Q: How does an antibody grip a patch where a charged side chain, greasy side chains and exposed loop backbone lie close together? The target is a helix-turn-helix DNA binding domain protein from an unclassified Caudoviricetes virus.

The target sequence is MKATLNGVEVEGTPEELATLIRTYSEPTAPQSVSSRLTPKQAEVYHALQQFSNGAHYSLVAEATGLEAGVVNSRLNDIVKSYSDKLIQRIGSGVFKVVG

The starting antibody Fv is VH: QVQLPESGPRLVKPSETLSLTCSVSGESISNDYYSWTWIRQHPGKGLEWIGNIQYDGFTFYSPSLKTRLTISIDTSKNQFYLRLNSATAADTAVYYCARARVLLSRGGYLGSSLDVWGQGTTVTVSS VL: DIVMTQSPLSLPVTPGEPASISCRSSQSLVVLKGYSALDWYLQKPGQSPQLLIYLASKRASGVPDRFSGSGSGTYFTLKISRVEAEDVGVYYCMQTLDGTLTFGQGTKVEIK

Backbone model:
């Protein structure tokens, strides 16, 4: 029996294909966690994400056009709300996306 | 000129808490481009990083000391503190405080350098 | 944990001659292309340590140009082109990659 999952042809027994379909339909935890960000939080999160080595909040403010104090507050709120799972502090005023 | 004198008891009994103060002068401890660092040096040995604290109380601790270690900051007094519980003779050392300056570029974070050091204070843990 | 290993641990030198100290990290210290998060410090006898080199190759303010740092990633070198009597002491490398700090064991430089 053949089926197509996300543009890939797979072949197996009906039971094997049913298992694959159920597995493919389950959401991934990392995407679910980041999708809980408010629009304001997501704005600073995605801007920070462009700095693979992390950035001081003033650089994120420059990148977003937001006030530096607003950016610092939002980044710290994400750090606290997600227990360092999305963003971590790595230096004074310096934040890095986890992963 | 920025100065970082260390102070506290120079003799600590085994099992008691080792407590030190670093007094920052010539600059505000509230600067968000600096973090404040404790380092020690055992007799005849090299430098060992203990931990650091940022202006808002965020800390990093050495894994080897983490279970006994508390670093705290009081921005109103321009001071930061070291507490090391359950002291033993192995904690006998010269203790330094230092300022870590964050290094930045347009591409982001580059590291932190210890650009100002205190003069050091000797703490002996003995009966 | 990042381990920092220096070589040699003891370096007797003759004044006027060059000296070279190496430092190896157990992990890459590259933070951005062209930048490694490695510092060098000197502790002169009876003094607190002082910053010599940051970002592997940049001299701190007031450091003479006879001191130079090089290297990237996991292997780094500090060179003194012509050793002077005031250069004696213990040299330490230090990693500063991501909020934790680790010193090498130190290299004692002394005049023969």
């Amino acid at each position: 029996m053949k089926a197509t999952l996300n543009g890939v042809e797979v072949e197996g027994t009906p039971e094997e294909l049913a298992t694959l379909i159920r597995t493919y339909s389950e959401p991934t935890a990392p995407q679910s966690v980041s999708s809980r960000l408010t629009p304001k939080q997501a704005e600073v999160y995605h801007a920070l994400q462009q700095f693979s080595n992390g950035a001081h909040y003033s650089l994120v403010a420059e990148a977003t056009g937001l006030e530096a104090g607003v950016v610092n507050s939002r980044l710290n709120d994400i750090v606290k709300s997600y227990s360092d799972k999305l963003i971590q502090r790595i230096g004074s005023g310096v934040f890095k996306v986890v992963g | 000129q920025v100065q970082l004198p260390e102070s506290g008891p120079r003799l600590v009994k085994p099992s008691e808490t080792l407590s030190l103060t670093c007094s920052v002068s010539g600059e505000s401890i509230s600067n968000d481009y600096y973090s404040w660092t404790w380092i020690r040096q055992h007799p005849g040995k090299g430098l060992e990083w203990i931990g650091n604290i940022q202006y808002d109380g965020f800390t990093f601790y050495s894994p080897s000391l983490k279970t006994r270690l508390t670093i705290s900051i009081d921005t109103s007094k321009n001071q930061f503190y070291l507490r090391l519980n359950s002291a033993t003779a192995a904690d006998t050392a010269v203790y330094y405080c230092a300022r870590a300056r964050v290094l930045l570029s347009r591409g982001g974070y580059l590291g932190s350098s210890l650009d100002v050091w205190g003069q050091g204070t000797t703490v002996t843990v003995s009966s | 944990d990042i381990v920092m290993t220096q070589s040699p641990l003891s370096l007797p030198v003759t004044p006027g001659e060059p000296a070279s100290i190496s430092c190896r990290s157990s992990q890459s210290l590259v933070v951005l292309k062209g930048y490694s998060a490695l510092d060098w410090y000197l502790q002169k006898p009876g003094q607190s340590p002082q910053l010599l080199i940051y970002l592997a190759s940049k001299r701190a303010s007031g450091v003479p140009d006879r001191f130079s740092g090089s290297g990237s990633g996991t292997y780094f070198t500090l060179k003194i082109s012509r050793v002077e009597a005031e250069d004696v002491g213990v040299y330490y490398c230090m990693q500063t990659l991501d909020g934790t700090l680790t010193f090498g064991q130190g290299t004692k430089v002394e005049i023969k």

A: It has to match each kind of chemistry within a small space. The site includes the target's loops around G54 and S92, strand residues R89, I90 and V94, and nearby helices. HC and LC mark the antibody's heavy and light chains, each numbered sequentially. Every structure and effect here comes from a computer prediction, not a measurement.

Q: The first step is HC V102Q in CDR-H3, where valine rests against target S92 and V94. How does it change binding?

A: It boosts predicted binding and is carried forward. Glutamine lies against target G91 and S92 and hydrogen bonds to the S92 backbone. An amide probably suits that exposed backbone better than valine, although three hydrogen bonds disappear elsewhere.

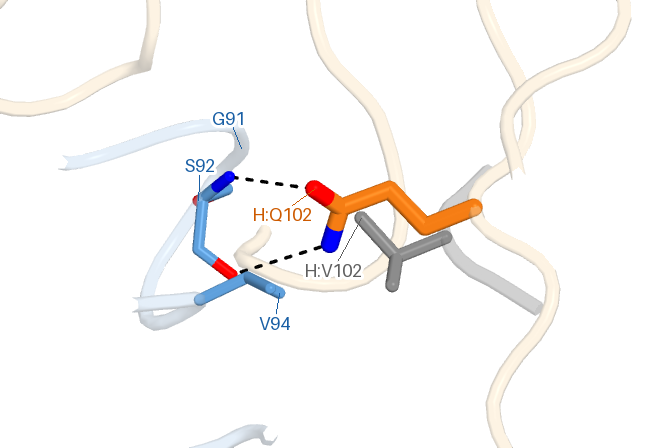
HC V102Q is shown beside target G91, S92 and V94, with the old side chain gray, the new one orange and the target blue. The close-ups each come from a single predicted structure, whose polar contacts are dashed; a bond that most other predictions lack is treated as absent in the text.

Q: Should I prioritize HC D32Y, S105I, R106G and G108S together? D32, in CDR-H1, hydrogen bonds to target H56. In CDR-H3, R106 pairs with target E62, while S105 and G108 only graze the surface.

A: No, predicted binding falls far below the best design so far. No reliable complex emerges. Losing two polar contacts may matter, but no single swap can be blamed.

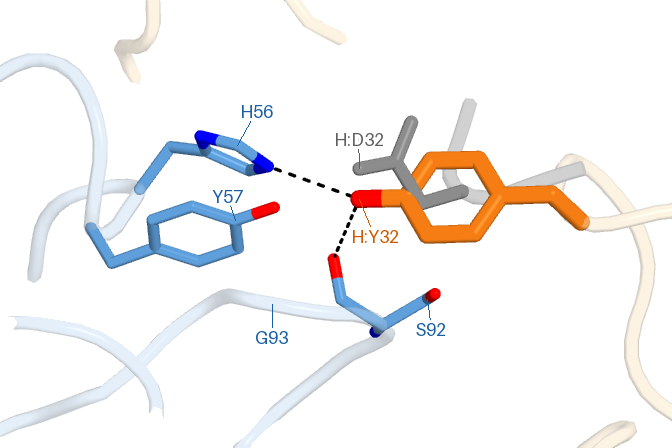
HC D32Y is shown with target H56, Y57, S92 and G93.

Q: What would you anticipate from LC L32N, at a CDR-L1 leucine with no stable target contact?

A: A predicted decline. Asparagine makes no lasting contact either, so the contacts don't explain it.

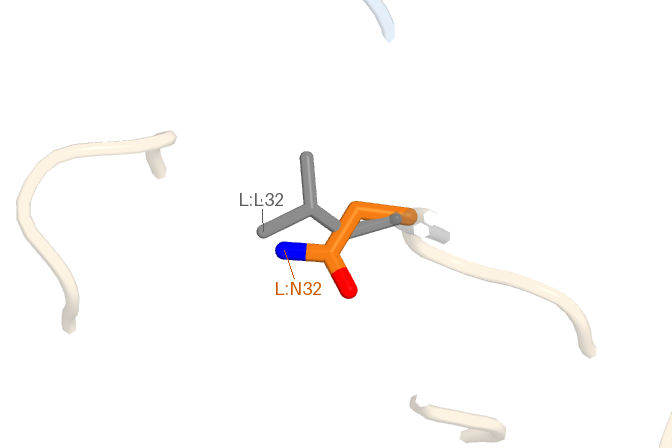
LC L32N is shown with no target residue close enough to draw.

Q: HC Y109 in CDR-H3 lies against target G54, I90 and V94 and makes backbone hydrogen bonds to N53 and G54. Does Y109N tighten or loosen binding?

A: It loosens it greatly in the prediction, leaving no trustworthy pose. Asparagine is probably too small and polar to replace a ring covering those greasy side chains.

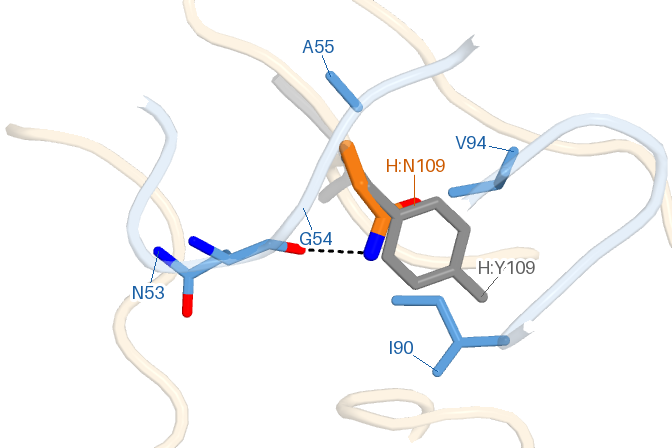
HC Y109N is shown with target N53, G54, A55, I90 and V94.

Q: How does HC D32L change binding, given the aspartate's hydrogen bond to target H56?

A: It sharply erodes predicted binding. Leucine's backbone bonds to target S92, but the H56 bond is gone. This spot may need a side chain that can hydrogen bond.

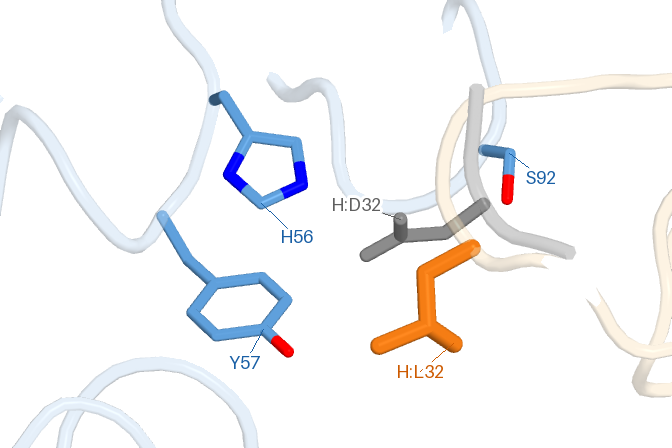
HC D32L is shown with target H56, Y57 and S92.

Q: Should I prioritize HC Y34W, Y55F, F58W and Y109F together? Y34 and Y55 skim target S92, F58 in CDR-H2 leans on target R89, and Y109 covers target I90 and V94.

A: No, predicted binding falls. HC W58 adds contact with target V79, and HC F109 still covers I90 and V94 but loses the bond to target N53. Keeping every position aromatic is not enough, though the responsible swap is unclear.

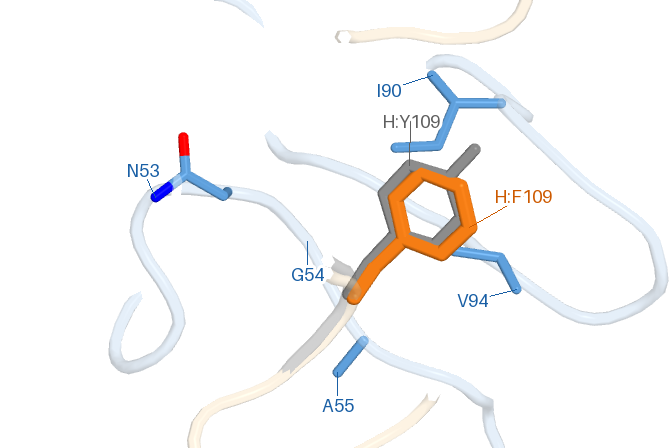
HC Y109F is shown with target N53, G54, A55, I90 and V94.

Q: What would you anticipate from HC F58Y alone, at that ring against target R89?

A: Essentially no predicted change, so it is not kept. Tyrosine stays on R89, reaches target V79 and hydrogen bonds to target D84. The new bond may only repay the cost of taking the hydroxyl out of water.

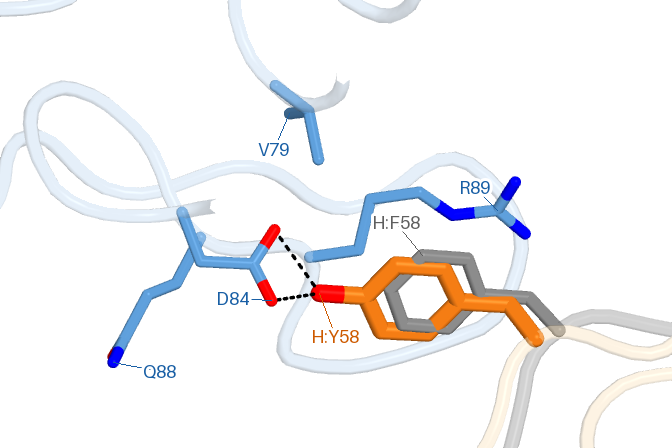
HC F58Y is shown with target V79, D84, Q88 and R89.

Q: Do HC D32N, D56Y, R106L and L110E tighten or loosen binding? D32 bonds to target H56, D56 in CDR-H2 and R106 form salt bridges with target R89 and E62 respectively, and L110 brushes target N53.

A: They loosen it greatly, by the look of the prediction, and no dependable pose remains. Removing both salt bridges is a plausible cause, but the swaps cannot be separated.

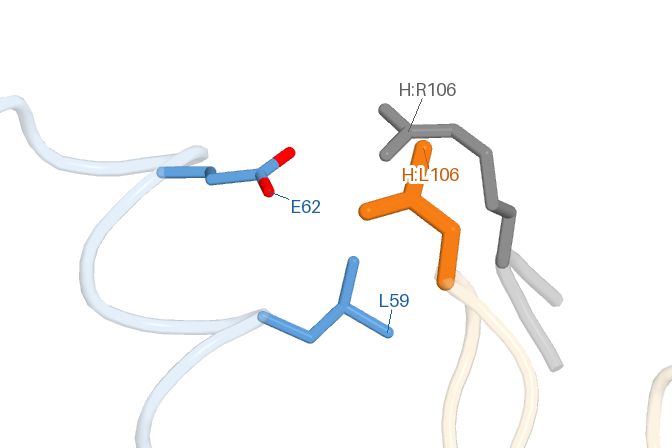
HC R106L, laid onto the earlier design's pose, is shown with target L59 and E62.

Q: How do HC L104N, G107F, Y109K and L110V, all in CDR-H3, change binding? L104 rests on target H56, Y109 covers target I90 and V94, and the other two lightly touch the target's N53 loop.

A: They severely erode predicted binding, and the complex becomes uncertain. Losing the HC Y109 ring could be enough, judging from Y109N, though the others may contribute.

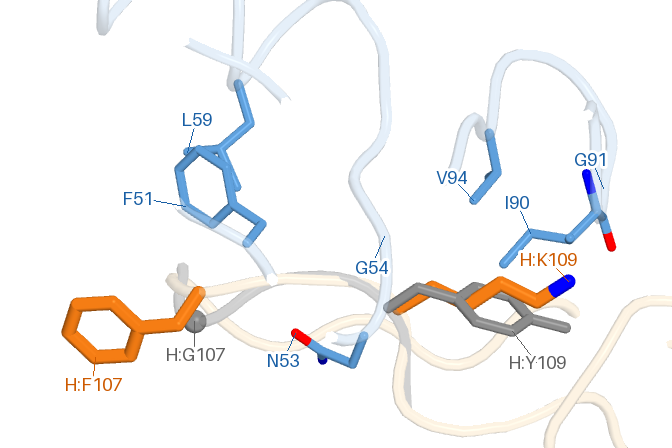
HC Y109K and G107F, laid onto the earlier design's pose, are shown with target F51, N53, G54, I90 and V94.

Q: Should I prioritize HC G107V, G108N and Y109F with LC G99V? The HC glycines skim the target's N53 loop, Y109 bonds to that loop, and LC G99 in CDR-L3 grazes target I90.

A: No, predicted binding drops steeply, with no credible pose. An earlier variant with HC Y109F kept its pose, so suspicion falls on replacing the glycines, which may permit tight turns or close approach.

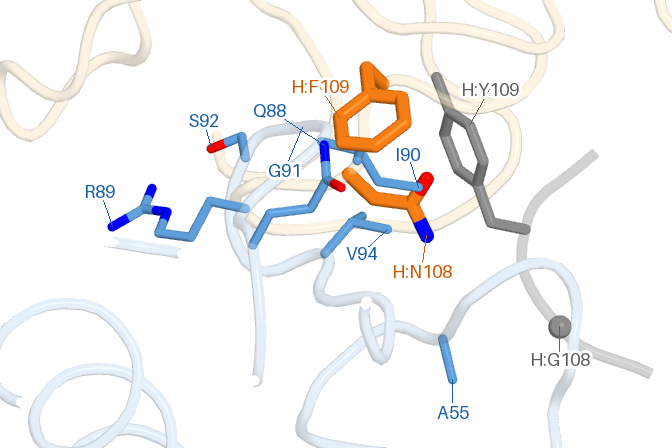
HC Y109F and G108N, laid onto the earlier design's pose, are shown with target A55, R89, I90, G91, S92 and V94.

Q: HC Q54 in CDR-H2 hydrogen bonds to target R89 and lies against G91 and S92. What would you anticipate from Q54D?

A: A predicted improvement, and it joins V102Q in the best design so far. Aspartate forms a salt bridge with target R89 and bonds to the S92 backbone, while HC F60 gains contact with target G91. A second negative charge beside the arginine likely helps.

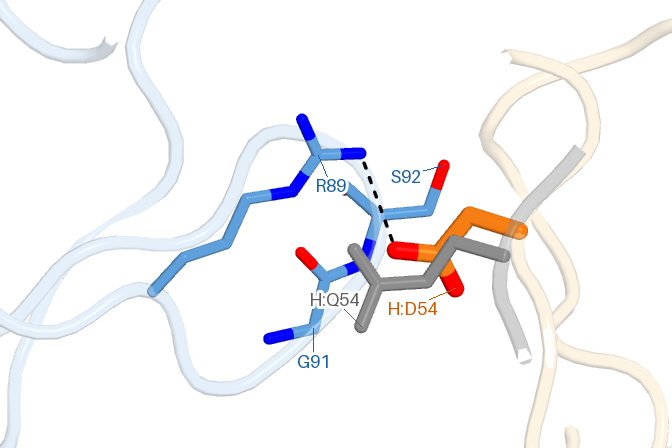
HC Q54D is shown with target R89, G91 and S92.

Q: Does HC G107Y tighten or loosen binding, where glycine just brushes target F51 and N53?

A: Seemingly neither, in the prediction, so it is set aside. The ring hardly touches F51, which suggests it finds room but little to grip.

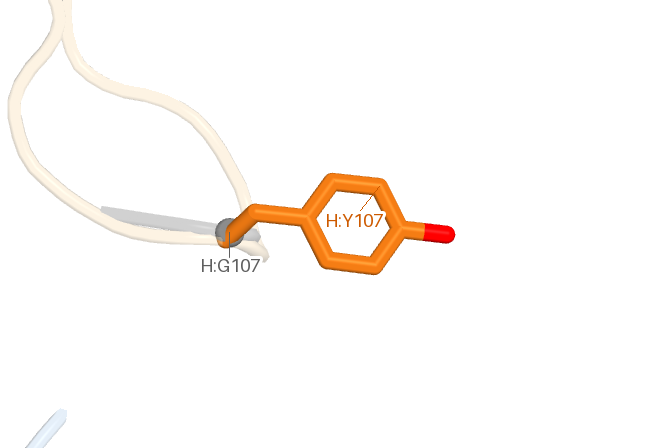
HC G107Y is shown with no target residue close enough to draw.

Q: How does HC D56E change binding, given the aspartate's salt bridge with target R89?

A: It strongly erodes predicted binding. Glutamate keeps the bridge, but HC D54 loses its bond to target S92. The extra length may disturb the local fit, though the contacts hardly explain so large a drop.

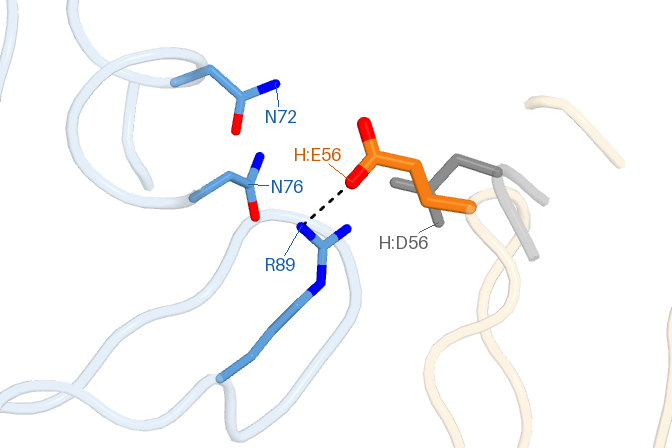
HC D56E is shown with target N72, N76 and R89.

Q: Should I prioritize HC D56L, at the same partner of target R89?

A: No, predicted binding falls, though less than with glutamate. Leucine makes no lasting target contact, and the bond from HC D54 to target S92 again disappears. Together these steps suggest that aspartate's short reach matters as well as its charge.

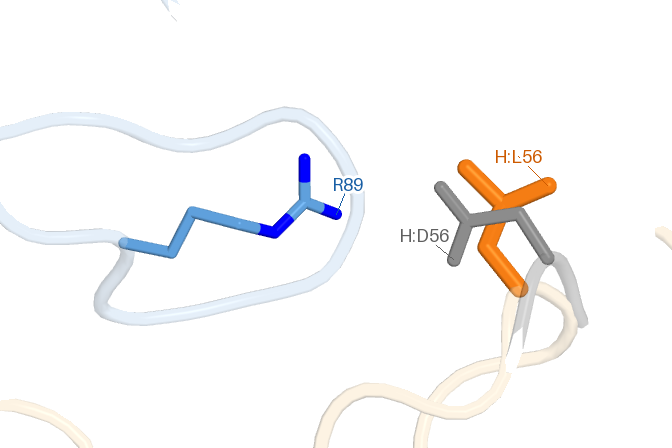
HC D56L is shown with target R89.

Q: What would you anticipate from HC F60Y and Y109D with LC D98K and G99K? HC F60 lies across target R89, I90 and G91, and HC Y109 covers target I90 and V94. LC D98 pairs with target K96, and LC G99 grazes I90.

A: A large predicted decline, with no convincing pose. Putting a charge against greasy residues and a lysine opposite target K96 could both hurt, but neither is isolated.

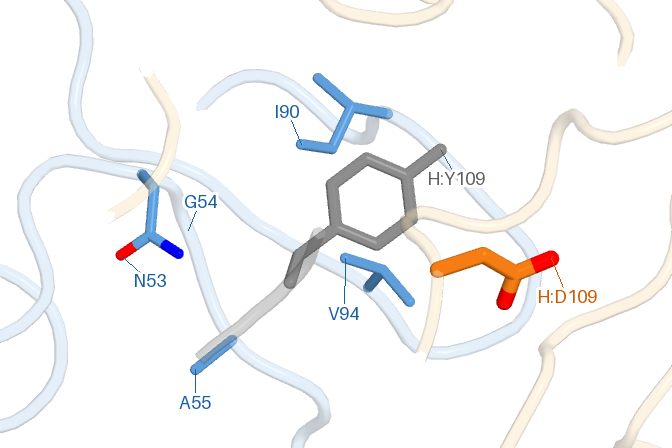
HC Y109D, laid onto the earlier design's pose, is shown with target N53, G54, A55, I90 and V94.

Q: Do HC N31S, D32H, A100D and G107Y tighten or loosen binding? N31 grazes target S92, D32 bonds to target H56 and touches S92, A100 has no stable contact, and G107 brushes target F51 and N53.

A: They tighten it, by the look of the prediction, and all four are kept. HC H32 lies against target Y57 and hydrogen bonds to it, while its backbone bonds to H56 and S92. HC Y34 and Y55 regain bonds to target S92 and N72, although HC D54 loses its S92 bond and LC D98 its salt bridge. The other swapped residues touch little or nothing. Histidine's polar ring is a tempting explanation, but the credit belongs to the group.

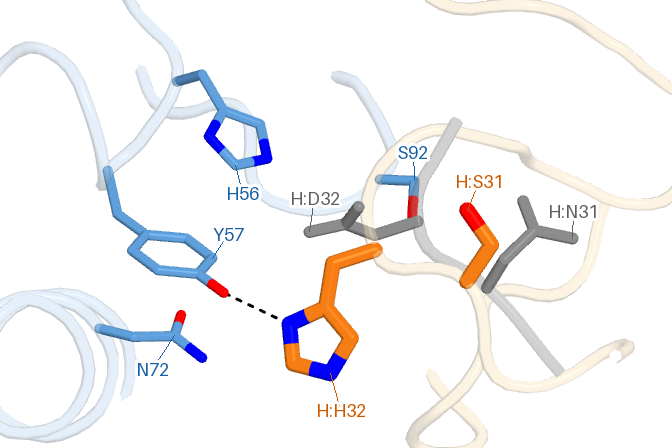
HC D32H and N31S are shown with target H56, Y57, N72 and S92.

Q: Which design comes out best overall?

A: The one carrying HC N31S, D32H, Q54D, A100D, V102Q and G107Y. Its interface is modelled with confidence, and it is predicted to bind far better than the start.

Its sequence is VH: QVQLPESGPRLVKPSETLSLTCSVSGESISSHYYSWTWIRQHPGKGLEWIGNIDYDGFTFYSPSLKTRLTISIDTSKNQFYLRLNSATAADTAVYYCARDRQLLSRYGYLGSSLDVWGQGTTVTVSS VL: DIVMTQSPLSLPVTPGEPASISCRSSQSLVVLKGYSALDWYLQKPGQSPQLLIYLASKRASGVPDRFSGSGSGTYFTLKISRVEAEDVGVYYCMQTLDGTLTFGQGTKVEIK

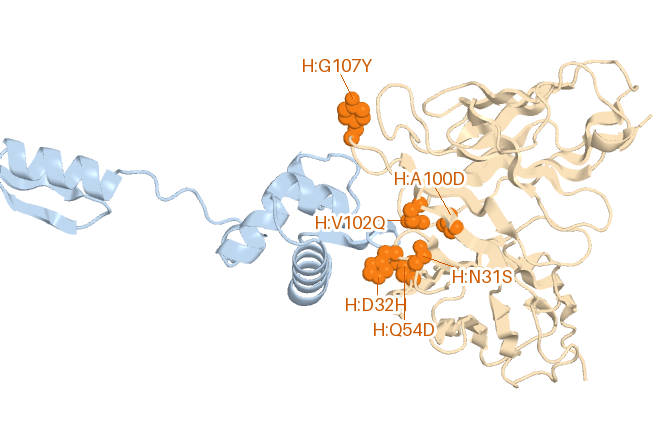
The final complex is shown with the target pale blue, the binder pale orange and the side chains that differ from the start as orange spheres.

Q: What does this target want from a binder?

A: The predictions favor aspartates at HC 54 and 56 facing target R89, flanked by the rings of HC F58 and F60. They favor an aromatic ring at HC 109 over target I90 and V94, with tyrosine the best supported, and glutamine at HC 102 to bond with the target's S92 backbone. Beside target H56 and Y57, they favor a hydrogen-bonding side chain at HC 32, histidine in the best design.

They disfavor leucine at HC 32, glutamate or leucine at HC 56, and a small polar residue at HC 109. Replacing several loop glycines or salt-bridge partners at once also looks risky, and an added contact does not by itself improve predicted binding.